Side-chain substitutions in a minibinder for a Leptospiraceae STAS domain

The site on this STAS domain-containing protein from a Leptospiraceae bacterium poses a problem of mixed chemistry. Its helices and loops place aliphatic and aromatic side chains beside serines and charged groups, so a binder must cover nonpolar surface while accommodating polar neighbours. The starting design, a 78-residue minibinder, meets it with two helices. No binder here was made or tested, and all structures and binding effects are predictions.

Target sequence: MAFDPELSEEDVIQVEQVDKGIVARILESEVTMFSLPEIRSVLMEIVQKKPTFLILDFARSDYMDSSSIALIFKIQNEILGYQGRFCVTALKPSLKKVLGAVVREDEMAFFETVEEAMQSVTG

Starting design, the initial running best: MSEKERRDELLEKEYLENARDLVELMKKAKDDPERVSRIAEILFEVLYQVQAGDLPEERKERIIKEAAELFYKFVESQ

Structure prediction before any mutation:
Amino acid sequence: MAFDPELSEEDVIQVEQVDKGIVARILESEVTMFSLPEIRSVLMEIVQKKPTFLILDFARSDYMDSSSIALIFKIQNEILGYQGRFCVTALKPSLKKVLGAVVREDEMAFFETVEEAMQSVTG
Amino acid sequence: MSEKERRDELLEKEYLENARDLVELMKKAKDDPERVSRIAEILFEVLYQVQAGDLPEERKERIIKEAAELFYKFVESQ
């Protein structure tokens, strides 16, 4: 997939303020190095606001290459640095396996849906 | 600047940021050699993707050189 300079941030990632936190939904069906610049830009702007929580949703993504993992970890480390909460939702099993190779199972919160993650962070 | 040149510049920047993030992740995992090894494998996959891609050769060389320097400095600090 090639980067398309006519794409806007709304074509790649949707951001919703939810009370004390933020839900960011990846809209790309394939998350690769070509989509990462826009995703990185949006996510770094979000973490600068230091939301109480960030939920990153992959329900619309069918594929994510290994280069995407570094950004996910970058975001988690930024959020942990100010003691916020970070959740990843709807990640395909194959992608969970790749993340599991570099993340201990208790270091990142995974949920099947945004609603489940919301229940966790609002408790 | 052409659309291709703008795209190539953004891609080079992202590859470099990706490499920096991976080496930073290795530093945070330095006491766990298995995690460092798995993260290094991801870095090598990214560099292979650079080599196999269609960026101009000059940009590929900059990415690979800078990433190798970051990784080498990490290894030396162990």

Residues belong to the binder unless assigned to the target.

1. N18L replaces a helix 1 asparagine that lies against target M33 and S67 and hydrogen-bonds to the backbone of the latter. Placed in the running best, it shifts predicted binding very unfavourably. Leucine adds contacts with target L36, A70 and L71 but loses the hydrogen bond. A bulky nonpolar group may fit poorly beside the target's serine, despite touching more residues.

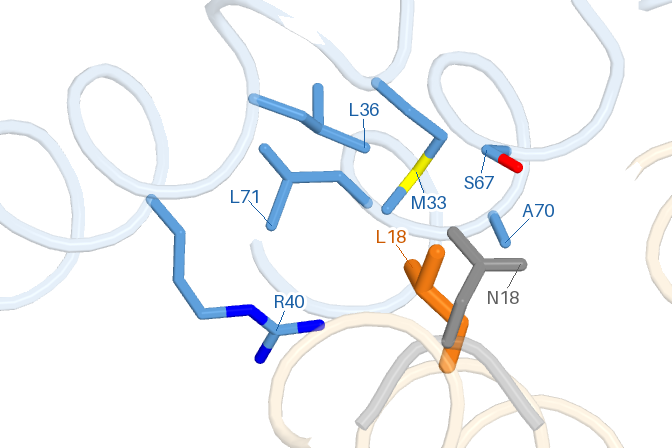
N18L, with the old side chain gray, the new one orange, and target M33, L36, S67, A70 and L71 blue. In every panel, a dashed line is a polar contact in that particular model; some don't hold up in repeat predictions, and the text doesn't count them.

2. L11F, E14D, D21G and L22I all alter helix 1. L11 touches target M33 and F34, and E14 touches target M33, L36 and P37. E14 and D21 both form salt bridges with target R40, while D21 and L22 share target A70. Computationally, this mutant binds far less well than the running best. No reliable pose emerges. Weakening both acidic contacts could be responsible, but the four effects cannot be separated.

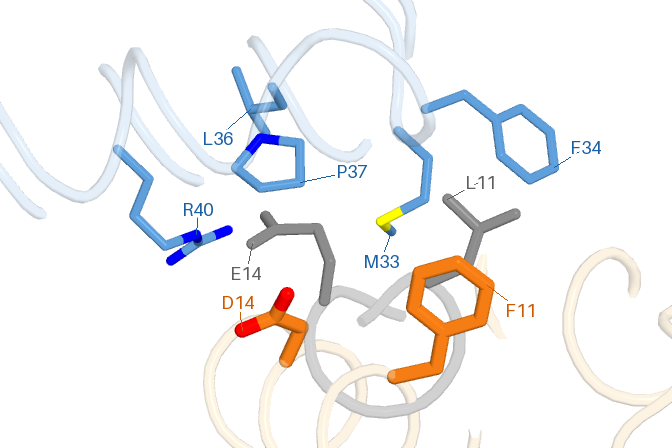
E14D and L11F near target M33, F34, L36, P37 and R40.

3. E17K and L25Y in helix 1 accompany Y48D and Q49M in helix 2. E17 grazes target R40, L25 rests on target F73, Y48 has no stable partner, and Q49 hydrogen-bonds to target D65. With these in place, the binder is predicted to underperform the running best by a wide margin. Its position on the target is uncertain. Lysine near arginine and the loss of a hydrogen-bond donor are both plausible costs.

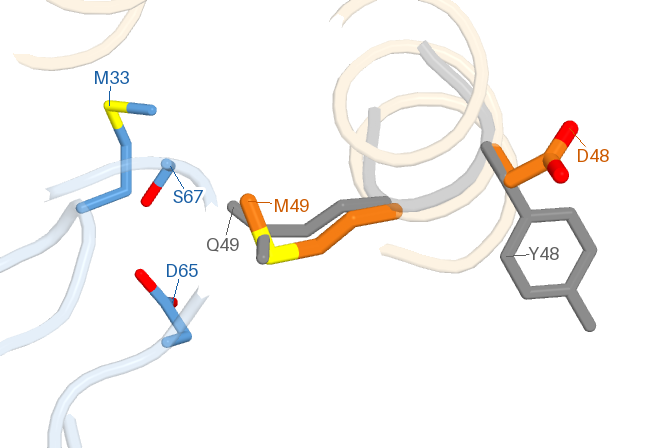
Q49M and Y48D, overlaid on the earlier design's pose, near target M33, D65 and S67.

4. E17I alone changes the glutamate that skims target R40. Under this substitution, the modelled interaction is strongly disfavoured. No dependable pose is available to explain why, although isoleucine removes a negative charge near the arginine, and its β-branch suits helices less well.

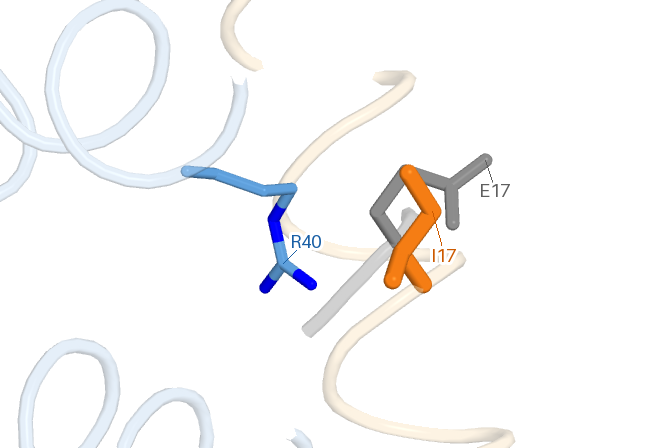
E17I beside target R40.

5. E17D, D21W, R38F and E45L span both helices. E17 lies at the edge of target R40, and D21 pairs with that arginine while touching target A70 and K74. R38 hydrogen-bonds to the backbone of target A101, and E45 to target S66. Together, the substitutions shift predicted binding sharply for the worse, leaving no trustworthy pose. Trading three polar interactions for large hydrophobic groups is a possible cause.

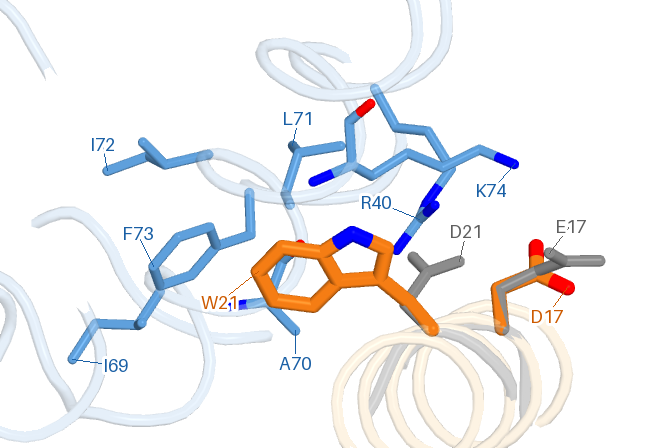
D21W and E17D, overlaid on the earlier design's pose, near target R40, A70, F73 and K74.

6. Y15N replaces a helix 1 tyrosine that lies on target M33. The mutant is computed to bind far more poorly than the running best. The model cannot place it with confidence. Aromatic rings pack well against methionine, and a small amide probably cannot supply the same cover.

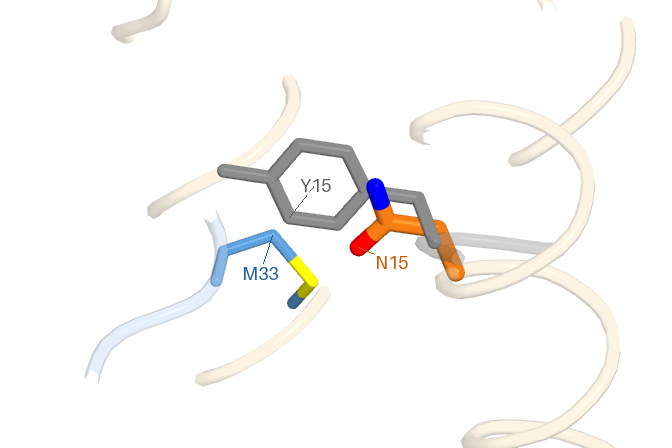
Y15N beside target M33.

7. R7Y changes an arginine near the start of helix 1 that has no persistent target contact. With it in place, the binder outperforms the running best in the prediction. The tyrosine reaches target F34, likely extending the interface through aromatic packing on this loop residue. R7Y is carried forward.

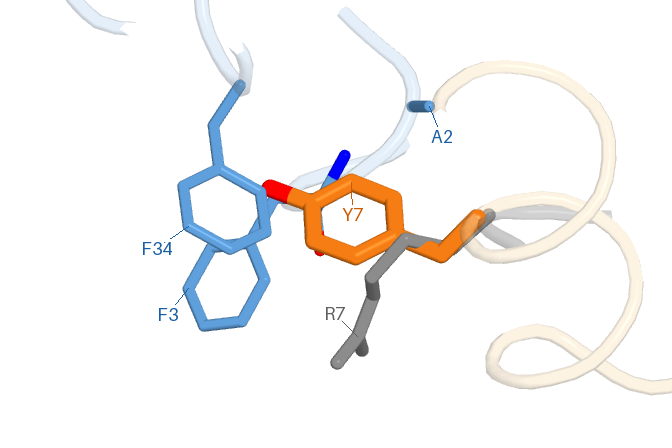
R7Y near target A2, F3 and F34.

8. E17L again replaces the glutamate at the fringe of target R40. The predicted interaction is heavily disfavoured under this substitution. Leucine packs against the arginine and some neighbouring contacts form, but N18 loses target M33, D21 loses target A70, and V46 loses target S67. The new packing may not repay the lost charge and this rearrangement.

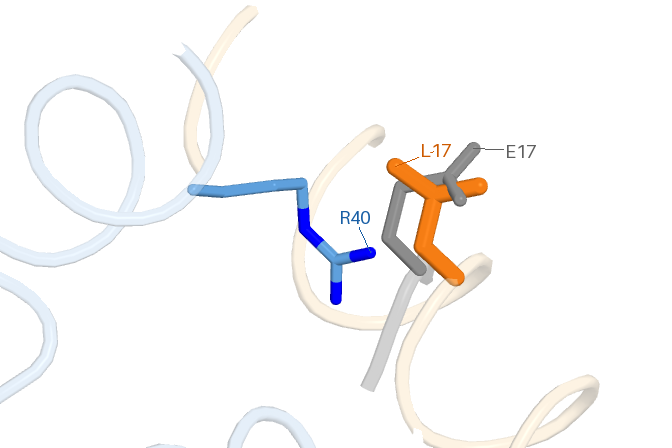
E17L beside target R40.

9. E17L, N18S, L25Y and K30R are combined. E17 brushes target R40, N18 meets target M33 and S67, L25 touches target F73 and V102, and K30, in a loop, has no steady partner. Placed in the running best, the set shifts predicted binding favourably, and all four are carried forward. L17 lies on target R40, S18 touches target S67 without a backbone hydrogen bond, and R30 still lacks a partner. Y25 spreads across target F73, Q76, N77, V102 and V103 and hydrogen-bonds to target E107, while L22 and I42 gain target F73. Tyrosine suits this partly polar patch, but no substitution can be credited individually. Since E17L alone is unfavourable, its companions appear to offset or alter its effect.

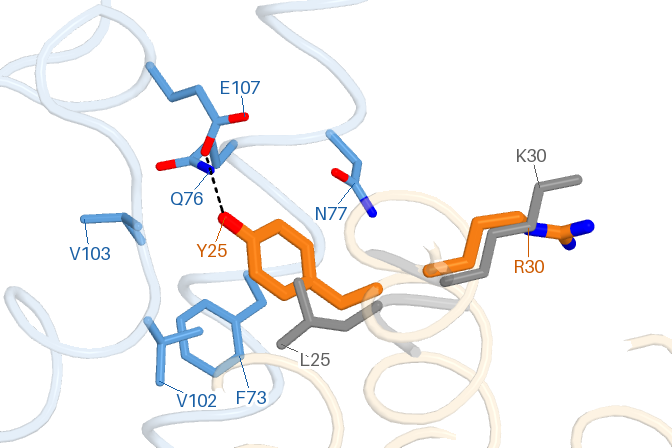
L25Y and K30R, with target F73, Q76, N77, V102, V103 and E107.

10. L22F enlarges a helix 1 leucine that contacts target A70 and F73. Computationally, this binder compares very unfavourably with the running best. The ring keeps both partners, and some contacts form around target S67, but Y25 loses target V102 and I42 loses target F73. The extra bulk probably displaces neighbouring side chains.

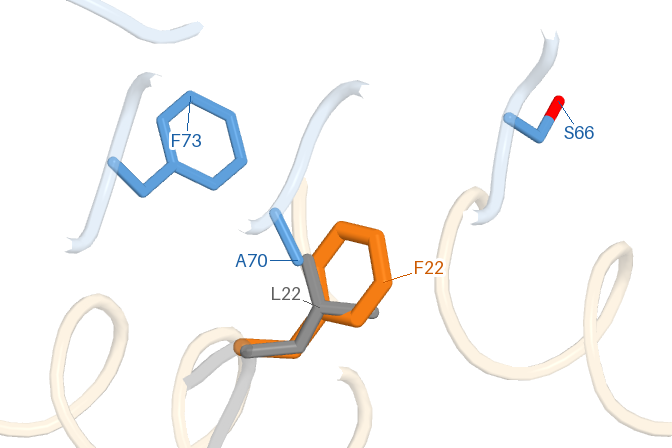
L22F near target S66, A70 and F73.

11. E14D shortens the glutamate that spans target M33, L36 and P37 and pairs with target R40. With it in place, the binder is expected to fall far short of the running best. Aspartate keeps the salt bridge but no longer packs on target L36 or R40, and Y25 and K28 each lose a contact. Charge alone seems insufficient without glutamate's extra methylene.

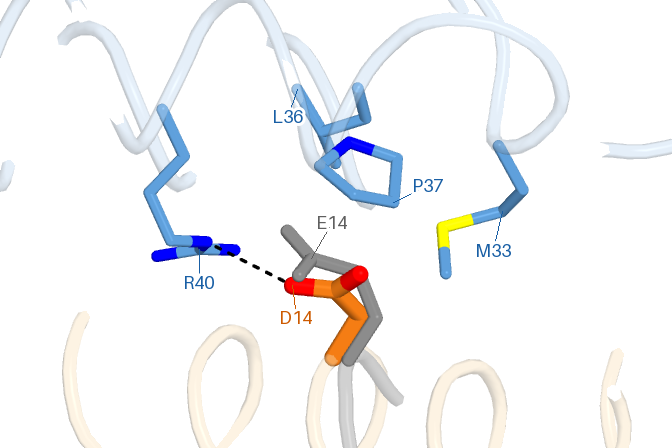
E14D among target M33, L36, P37 and R40.

12. L10F replaces a helix 1 leucine in marginal contact with target F3. Under this substitution, the computed interaction is strongly disfavoured. The phenylalanine finds no lasting partner, and E14 loses target L36. These small changes do not clearly account for so large an effect.

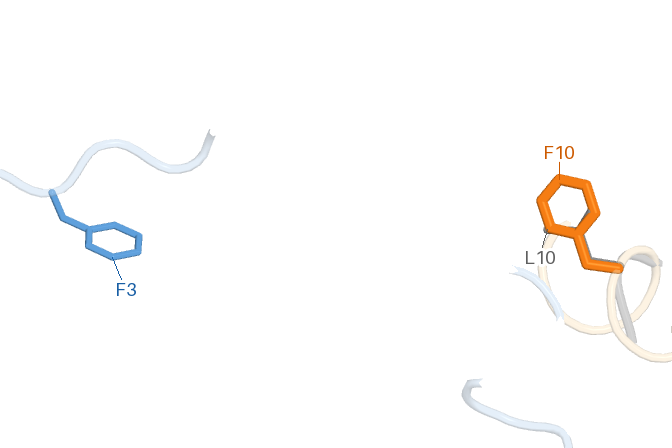
L10F near target F3.

13. L17R replaces the leucine now resting on target R40. In the running best, it moves predicted binding steeply downward. The new arginine still touches target R40, bringing two positive charges together, and E14 again loses target L36. Repulsion likely outweighs the hydrogen bond that S18 gains to the backbone of target S67.

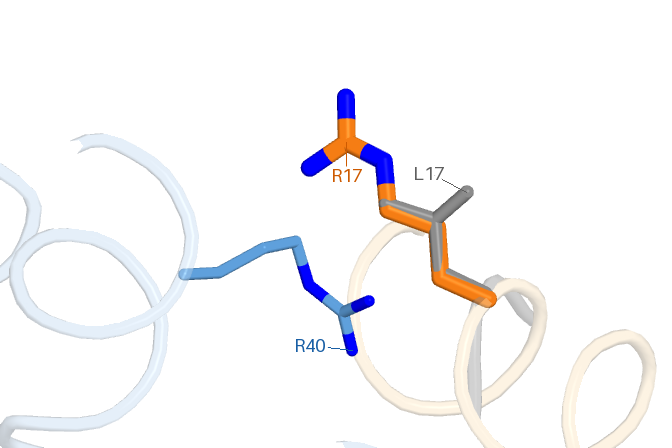
L17R beside target R40.

14. E14K reverses the charge of the residue that pairs with target R40 and covers target M33, L36 and P37. The mutant is computed to bind far worse than the running best, and no reliable pose is found. Lysine presumably turns attraction into repulsion. Taken with E14D, this suggests that both charge and length matter here.

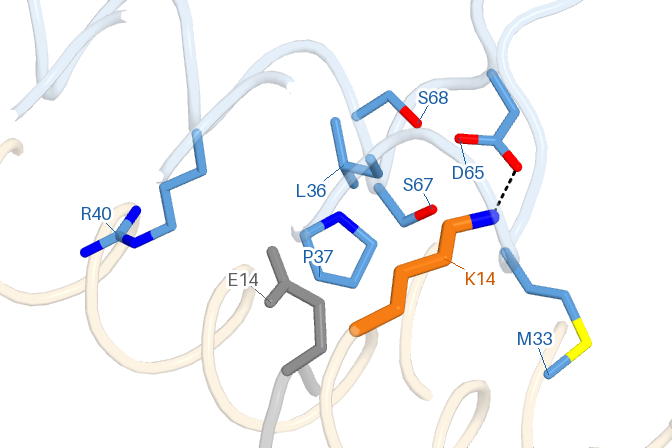
E14K near target M33, L36, P37 and R40.

15. L11F, now on its own, replaces a helix 1 leucine that at this stage touches only target M33. With it in place, the binder is predicted to outperform the running best. The ring contacts both target M33 and F34, probably covering this hydrophobic loop more fully. L11F is carried forward, and its result in mutant 2 may reflect the other substitutions or the earlier background.

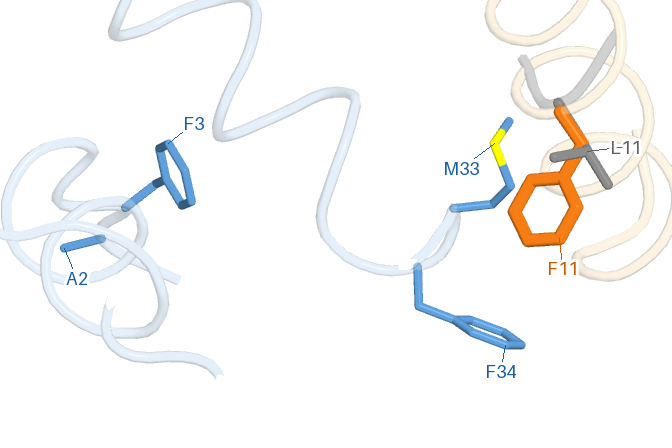
L11F near target A2, F3, M33 and F34.

16. I42V trims a helix 2 isoleucine that contacts target S66 and F73. The modelled interaction is essentially unaffected, and the running best keeps isoleucine. Valine retains target S66 and exchanges target F73 for I69, suggesting that either branched side chain can serve.

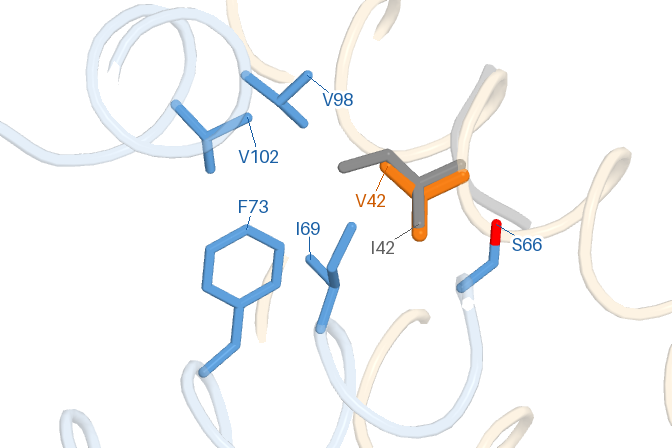
I42V near target S66, I69, F73, V98 and V102.

The overall best is mutant 15, carrying R7Y, L11F, E17L, N18S, L25Y and K30R. It has a confidently modelled interface and is predicted to bind far better than the starting design.

Final design: MSEKERYDELFEKEYLLSARDLVEYMKKARDDPERVSRIAEILFEVLYQVQAGDLPEERKERIIKEAAELFYKFVESQ

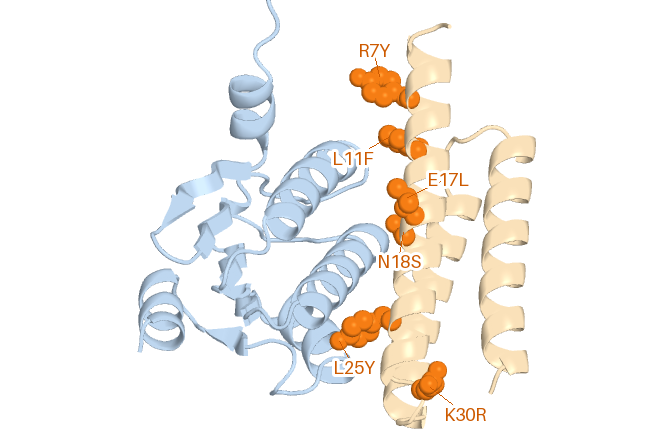
The final complex, with the target pale blue, the binder pale orange, and side chains that differ from the start as orange spheres.

The predictions favour an interface carried mainly by helix 1, with aromatic side chains at positions 11 and 15 covering the target's M33 and F34 loop. Tyrosine at 7 also helps when introduced, although it is not among the final contacts. Target R40 is best met by glutamate at 14, supported by D21, which is never varied alone. Around target F73, the preferred design has leucine at 22 and tyrosine at 25, although the tyrosine, like L17 and S18, is supported only as part of a combination. Helix 2 supplies aliphatic packing through I39, V46 and either isoleucine or valine at 42, while R35 hydrogen-bonds to the backbone of target V102.

The predictions argue against positive charge at 14 or 17, a shorter acid at 14, asparagine at 15, and a hydrophobic substitution made alone at 17. They also disfavour leucine at 18 and phenylalanine at 10 or 22, so added bulk appears useful only where the target offers both room and a suitable partner.